# Mutating a minibinder against an AIG2 family protein

The starting design was a 74-residue minibinder set against an AIG2 family protein from Peptostreptococcaceae. All structures and outcomes here were computed rather than measured, with each effect drawn from comparing predicted interfaces.

Target sequence, possibly a single domain: MKCKMFVYGTLMKGYHNYDKYLKHKALSHKKAYIEGCMYHLPSKKCPAVIDGKDKVYGQVIEIKDDENGTTLKEVDYLERYFDGSDEIMYTREVRDVYYEDGTIEKINVYIFKNDKFLKDNETIYIKNGNWHDYNLKK

Starting binder: MIKVEGMTEEEVRRDLEENRDEWRRELARIYREEGVEALFEEDDRIRRVMNALGDREGIESLQELVLQVLREGN

Modelled complex:
Amino acid sequence: MKCKMFVYGTLMKGYHNYDKYLKHKALSHKKAYIEGCMYHLPSKKCPAVIDGKDKVYGQVIEIKDDENGTTLKEVDYLERYFDGSDEIMYTREVRDVYYEDGTIEKINVYIFKNDKFLKDNETIYIKNGNWHDYNLKK
Amino acid sequence: MIKVEGMTEEEVRRDLEENRDEWRRELARIYREEGVEALFEEDDRIRRVMNALGDREGIESLQELVLQVLREGN
């Protein structure tokens, strides 16, 4: 069974959570972007994307999953309780994804949902929506 | 259901370490019989207790156990 997800942070190819959870199931990865608004969460060492009008760059990863969707359930769990949180952090939502060739596809994306965390903790706005570029400048 | 209310941090940690198979079997039963949402709700309940106790090692162990249940539980 095949499924696709758009990832913009630590699940992208080249990052450790891709190696840990996706690498052996990944069939392809393609550069793409979504509309959103990206922040760095320093206390969690990860990006968070909420709804917005910026371009947020990432990768569409297609995986081969089993008939029960085990890998998708694992990623849902890890994103929901990211970094040991007892509150929901990210949930899976459908967004238009824009590929480099102009193709548009509706794909699952992990969207940050914890508004209280954004208010109560340090956040750093990433205007150009590109986590990889942000990490190169740090 | 896994019983954690009223326990100290040491008691929860010891119970998870000593009775890991019982925890795994109950979580697996919940997943099999009630579905993935029910499994996540049981994790929510336990995680809140562990966070109130400051038991970060317990939360990491719970996460590994839930991931094991997802991988093996079908």
């Amino acid at each position: 069974m095949k499924c696709k997800m758009f990832v913009y942070g630590t699940l992208m190819k080249g990052y450790h959570n891709y190696d840990k959870y996706l690498k052996h199931k990944a069939l392809s990865h393609k550069k793409a972007y979504i509309e959103g608004c990206m922040y760095h969460l320093p206390s969690k060492k990860c990006p968070a994307v909420i709804d917005g009008k910026d371009k947020v760059y990432g990768q569409v990863i297609e995986i081969k999953d089993d008939e029960n969707g085990t890998t998708l359930k694992e990623v849902d769990y890890l994103e929901r309780y990211f970094d040991g949180s007892d509150e929901i952090m990210y949930t899976r939502e459908v967004r238009d994804v824009y590929y480099e060739d102009g193709t548009i596809e509706k794909i699952n994306v992990y969207i940050f949902k914890n508004d209280k965390f954004l208010k109560d903790n340090e956040t750093i706005y990433i205007k150009n929506g590109n986590w990889h570029d942000y990490n190169l400048k740090k | 259901m896994i019983k954690v209310e009223g326990m100290t941090e040491e008691e929860v940690r010891r119970d998870l370490e000593e009775n890991r198979d019982e925890w795994r079997r109950e979580l697996a039963r919940i997943y099999r019989e009630e579905g993935v949402e029910a499994l996540f709700e049981e994790d929510d309940r336990i995680r809140r207790v562990m966070n109130a106790l400051g038991d970060r090692e317990g939360i990491e162990s719970l996460q590994e156990l839930v991931l094991q249940v997802l991988r093996e539980g079908n």

The binder sat with helices 3 and 4 against a target helix and the loop after it. The target's Tyr77 was central, surrounded by the binder's Phe40, Asp43, Arg47, Gln63, Val66 and Leu67. To one side, binder residues Tyr31, Val36, Leu70 and Arg71 met the target's Lys73 and Glu74. To the other, the binder's Asp44, Arg47 and Asn51 reached Tyr81 and Asp86 in the target loop. Each design was built on the best one so far, called the template, and compared with it.

1. With phenylalanine 40 changed to threonine and valine 66 to isoleucine, the binder was predicted to bind far worse. Phe40 on helix 3 had rested against the target's Tyr77 and Arg80, and Val66 on helix 4 against the same tyrosine. The variant could not be placed reliably. Losing a broad aromatic surface is a plausible cause, but neither mutation was tested alone.

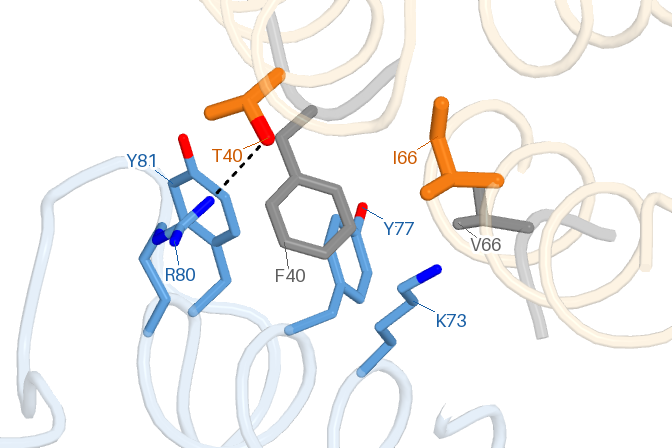
Phenylalanine 40 to threonine and valine 66 to isoleucine, with old side chains gray, new ones orange, and the target's Lys73, Tyr77, Arg80 and Tyr81 blue. Throughout, dashed lines are the polar contacts of just the one model drawn; only those that persist from model to model count as bonds in the text.

2. The design mutating aspartate 43 to serine outperformed the template in the predictions. This helix 3 position kept its hydrogen bond to the target's Tyr77 but stopped pressing against it, while the binder's Arg47 gained a hydrogen bond to the backbone of target Ser85. A small, neutral hydroxyl may be easier to bury here than a carboxylate. This design became the template.

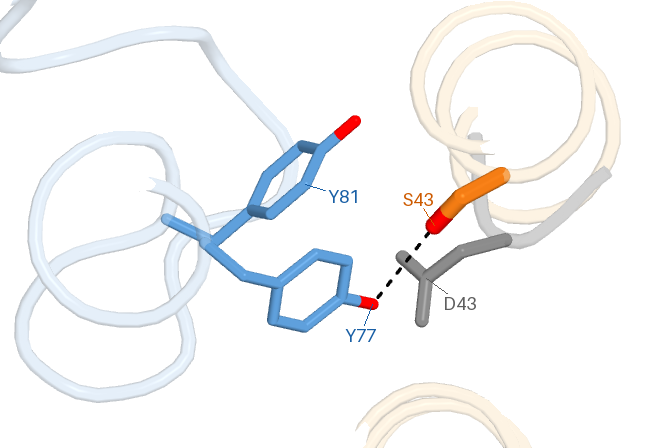
Aspartate 43 to serine, beside the target's Tyr77 and Tyr81.

3. When asparagine 51 was mutated to arginine, modelled binding held about steady. On helix 3, a hydrogen bond to the target's Asp86 gave way to a salt bridge with the same residue, apparently an even trade. The template kept Asn51.

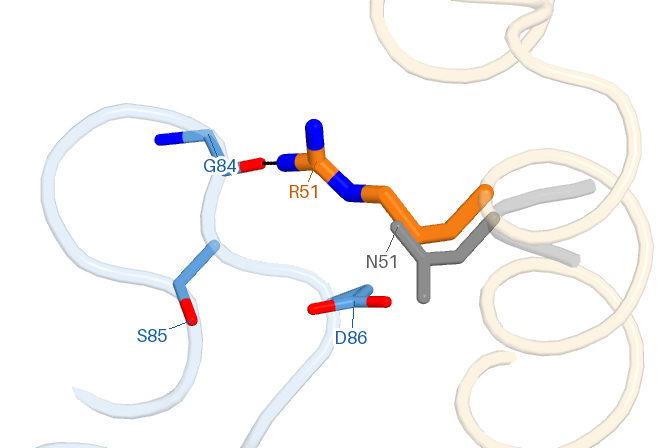
Asparagine 51 to arginine, with the target's Gly84, Ser85 and Asp86.

4. With glutamate 42 changed to alanine and glutamine 63 to histidine, the binder was expected to bind better. Position 42 on helix 3 had no consistent target contact either way. His63 on helix 4 stayed against the target's Tyr77 and added a hydrogen bond to its Tyr21, although the binder's Asp44 lost polar links to target Arg80 and Tyr81. The histidine offers the more visible explanation, but the credit cannot be divided. Both mutations were carried forward.

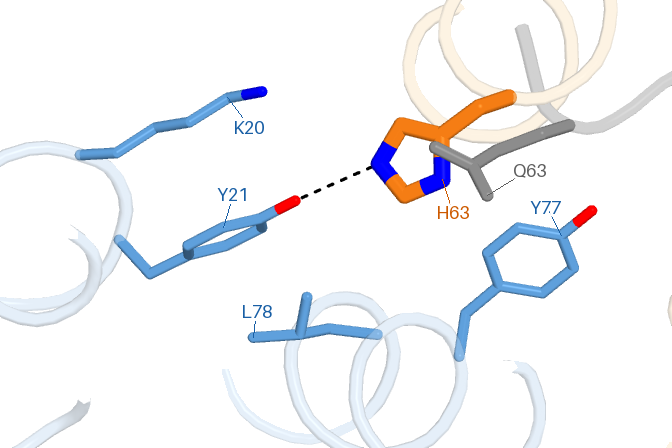
Glutamine 63 to histidine, among the target's Lys20, Tyr21, Tyr77 and Leu78.

5. Mutating leucine 70 to aspartate left the design far behind the template in predicted binding. Leu70 on helix 4 had lain against the target's Lys73 and Glu74, and no dependable binding arrangement emerged for the variant. Aspartate probably removed useful nonpolar surface while putting a negative charge near that glutamate.

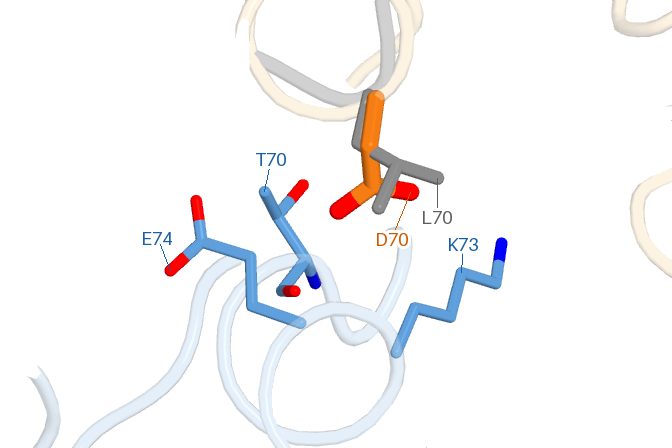
Leucine 70 to aspartate, overlaid on the earlier design's pose, with the target's Thr70, Lys73 and Glu74.

6. When arginine 47 was mutated to alanine, computed binding declined sharply. From helix 3, the arginine had hydrogen-bonded to the target's Tyr77 and Ser85 backbone and leaned on its Tyr81 and Gly84. Alanine touched only the target's Asp86. A methyl group presumably lacked the reach and polarity to engage helix and loop together.

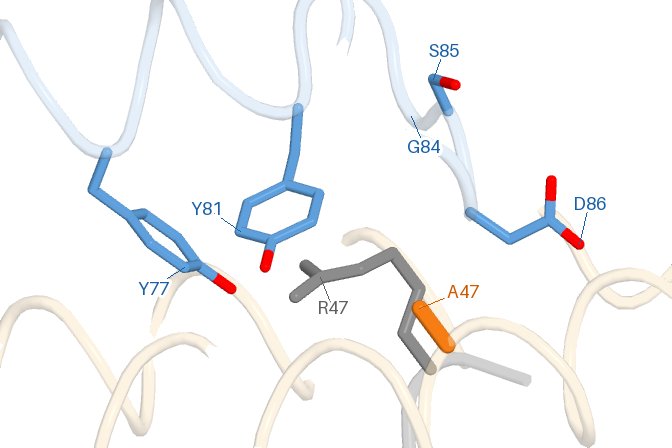
Arginine 47 to alanine, with the target's Tyr77, Tyr81 and Gly84 through Asp86.

7. With valine 36 changed to isoleucine, the binder was predicted to bind much worse. Either residue on helix 3 touched the target's Lys73, but the binder's Phe40 lost contact with target Asp76, and binder Arg47 lost its hydrogen bond to target Tyr77. The extra bulk may have nudged the helix out of position.

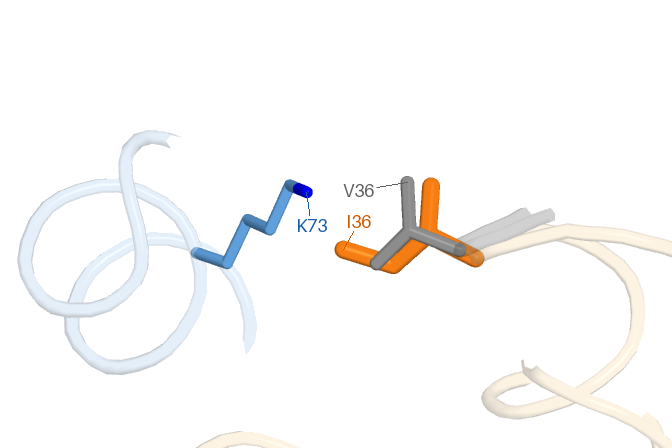
Valine 36 to isoleucine, next to the target's Lys73.

8. The design mutating isoleucine 59 to phenylalanine underperformed the template in the predictions. On helix 4, the ring settled against the target's Gly84, which isoleucine had only grazed. However, the binder's Arg47 came away from that glycine, and its Arg48 from target Asp86. The ring may have displaced more useful contacts.

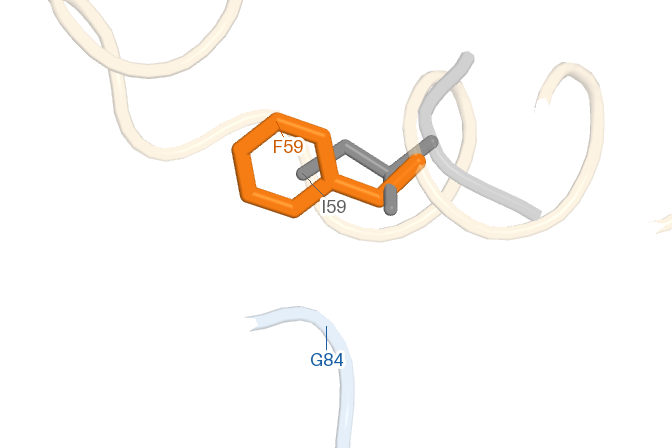
Isoleucine 59 to phenylalanine, near the target's Gly84.

9. When arginine 47 was mutated to phenylalanine, modelled binding fell steeply. The ring covered the target's Tyr81, Gly84, Ser85 and Asp86, but could not reproduce arginine's hydrogen bonds to target Tyr77 and Ser85. Together with the alanine result, this suggests that the site needs polar groups as well as size.

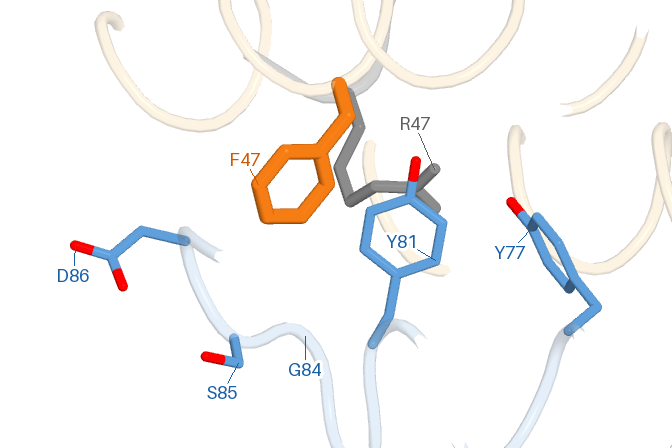
Arginine 47 to phenylalanine, with the target's Tyr77, Tyr81 and Gly84 through Asp86.

10. With aspartate 44 changed to arginine, the binder was expected to bind better. The aspartate on helix 3 had scarcely reached the target's Tyr81 and Asp86, whereas arginine lay against both and hydrogen-bonded to the Asp86 backbone. The binder's Arg48 gained a salt bridge to that same residue as its Asn51 let go. A long, positive side chain plausibly suited this acidic loop. Arg44 joined the template.

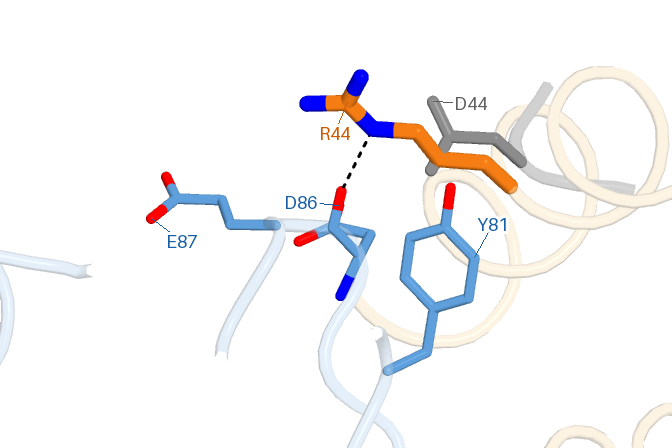
Aspartate 44 to arginine, beside the target's Tyr81, Asp86 and Glu87.

11. Mutating valine 36 to isoleucine and leucine 67 to isoleucine put the design below the template in predicted binding. Ile36 still met the target's Lys73, while Ile67 on helix 4 kept contact with target Glu74 but lost target Tyr21. The binder's Arg71 also came near the like-charged target Lys25. Ile36 alone had hurt an earlier template, but its share of this loss is uncertain.

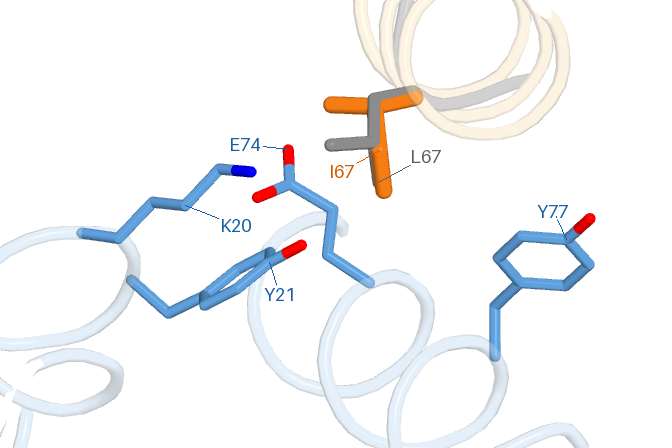
Leucine 67 to isoleucine, with the target's Lys20, Tyr21, Glu74 and Tyr77.

12. When histidine 63 was mutated to glutamate, computed binding hardly moved. Glutamate stayed against the target's Tyr77 but dropped the hydrogen bond to its Tyr21. That bond may have been dispensable, or offset by a new one from the binder's Arg47 to the backbone of target Tyr81. The template kept His63.

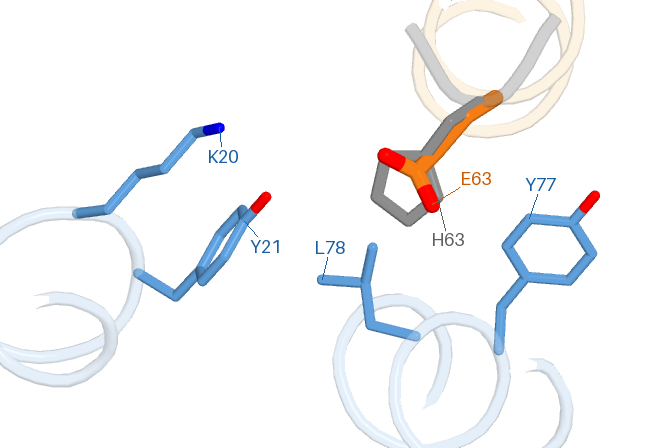
Histidine 63 to glutamate, among the target's Lys20, Tyr21, Tyr77 and Leu78.

13. With leucine 67 changed to proline, the binder was predicted to bind far worse. Proline touched the target's Glu74 and Tyr77 but no longer its Tyr21, and the binder's Ser43 lost hold of target Tyr77. Proline lacks the backbone hydrogen that a helix relies on, so it may have distorted helix 4.

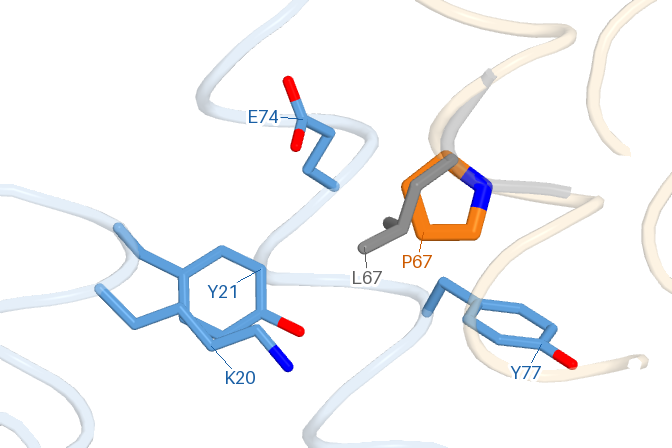
Leucine 67 to proline, with the target's Lys20, Tyr21, Glu74 and Tyr77.

14. The design mutating arginine 71 to tyrosine trailed the template by a wide margin in the predictions. Arg71 on helix 4 had formed a salt bridge with the target's Glu74. Tyrosine instead met the target's Lys20, and the whole binder sat differently, suggesting that the charge pair had helped orient it.

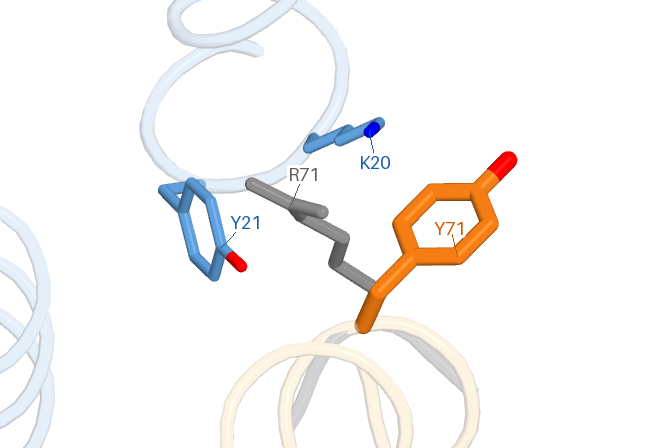
Arginine 71 to tyrosine, with the old binder overlaid on the new pose, near the target's Lys20 and Tyr21.

15. When phenylalanine 40 was mutated to tyrosine, modelled binding stayed roughly level. The ring remained against the target's Asp76, Tyr77 and Arg80, and the residue added a hydrogen bond to the backbone of target Lys73. Meanwhile the binder's Arg44 lost its bond to the backbone of target Asp86. Either aromatic seemed to serve, and Phe40 was retained.

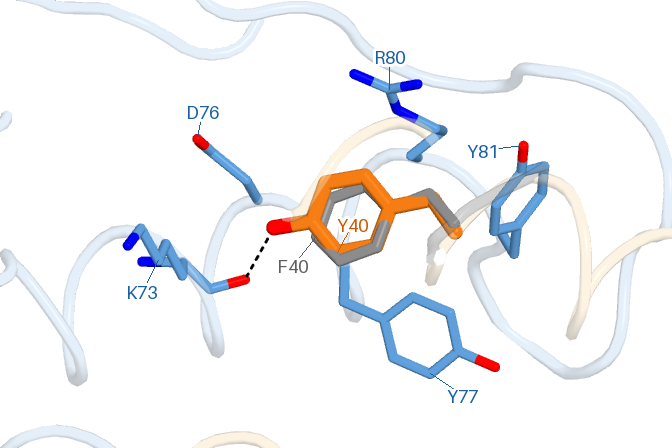
Phenylalanine 40 to tyrosine, with the target's Lys73, Asp76, Tyr77, Arg80 and Tyr81.

16. With arginine 47 changed to phenylalanine, now in the template carrying Arg44, the binder was again expected to bind much worse. The ring touched the target's Tyr77 and Tyr81, but arginine's hydrogen bonds and its contacts with target Gly84, Ser85 and Asp86 were gone. A nearby arginine apparently could not compensate.

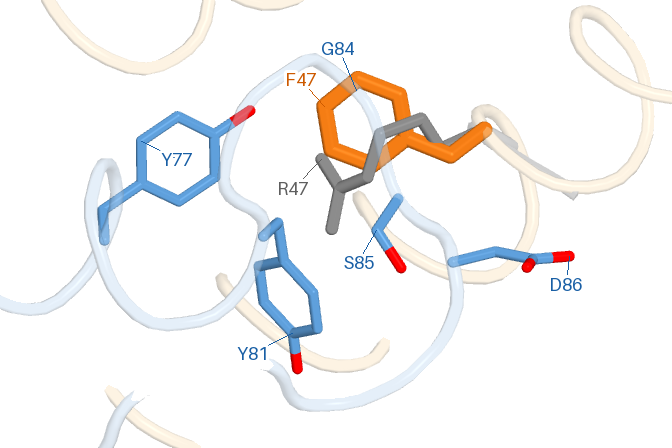
Arginine 47 to phenylalanine, beside the target's Tyr77, Tyr81 and Gly84 through Asp86.

17. Mutating tyrosine 31 to methionine and arginine 56 to glutamate left the design far short of the template in predicted binding. Tyr31 on helix 2 had hydrogen-bonded to the target's Lys73, and Arg56 on helix 4 had held target Asp83 through a salt bridge and a backbone hydrogen bond. Neither replacement kept a lasting contact. Glutamate may also have been repelled by the acidic loop, though either mutation could be responsible.

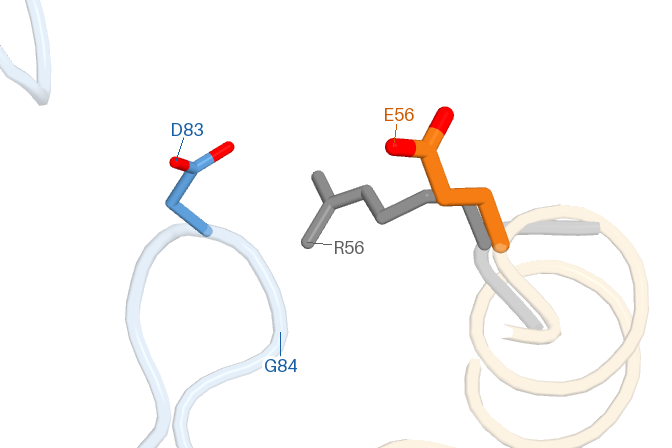
Arginine 56 to glutamate, near the target's Asp83 and Gly84.

18. When arginine 44 was mutated to methionine and leucine 67 to tyrosine, computed binding dropped heavily. Met44 still touched the target's Tyr81 and Asp86, but without arginine's charge or hydrogen bond. Tyr67 gained a hydrogen bond to target Tyr21 as the binder's His63 lost its own. Lost charge pairing, crowding by the ring, or both may explain the decline.

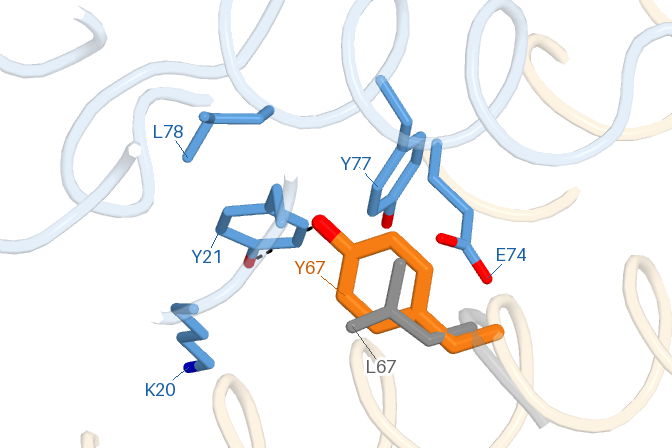
Leucine 67 to tyrosine, with the target's Lys20, Tyr21, Glu74, Tyr77 and Leu78.

The best overall was design 10, predicted to bind far better than the start, with a confidently modelled interface. It carried glutamate 42 to alanine, aspartate 43 to serine, aspartate 44 to arginine and glutamine 63 to histidine.

Final binder: MIKVEGMTEEEVRRDLEENRDEWRRELARIYREEGVEALFEASRRIRRVMNALGDREGIESLHELVLQVLREGN

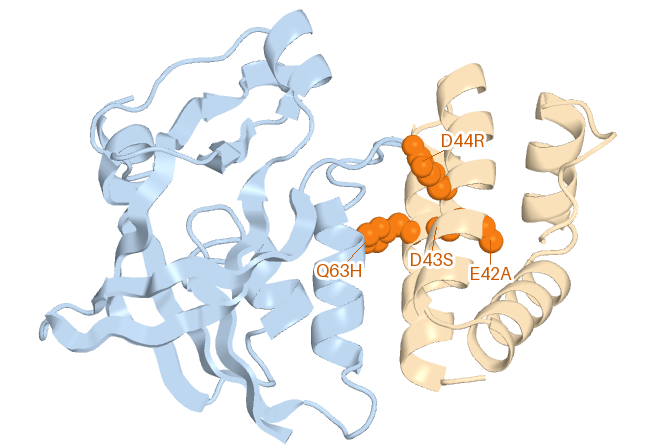
The whole final complex, with the target pale blue, the binder pale orange and side chains that differ from the start as orange spheres.

For this target, the predictions favor a binder that encloses the target's Tyr77 and offers positive charge to its acidic loop. Around the tyrosine, that means an aromatic ring at binder position 40, a small, neutral hydrogen-bonding residue at 43, and histidine or glutamate at 63. Facing the loop, they favor arginine at 44 and especially at 47, which spans the target's helix and loop. The binder's Arg48 and Arg56 add salt bridges there, though neither was tested alone. Near the target's Lys73 and Glu74, they favor keeping the binder's compact Val36, nonpolar Leu67 and Leu70, and positive Arg71.

The changes they disfavor on the binder are extra bulk at 36 or 59, a nonpolar residue at 47, proline at 67, aspartate at 70 and tyrosine at 71. A new contact alone was no guarantee of better predicted binding, since it often came at the cost of another.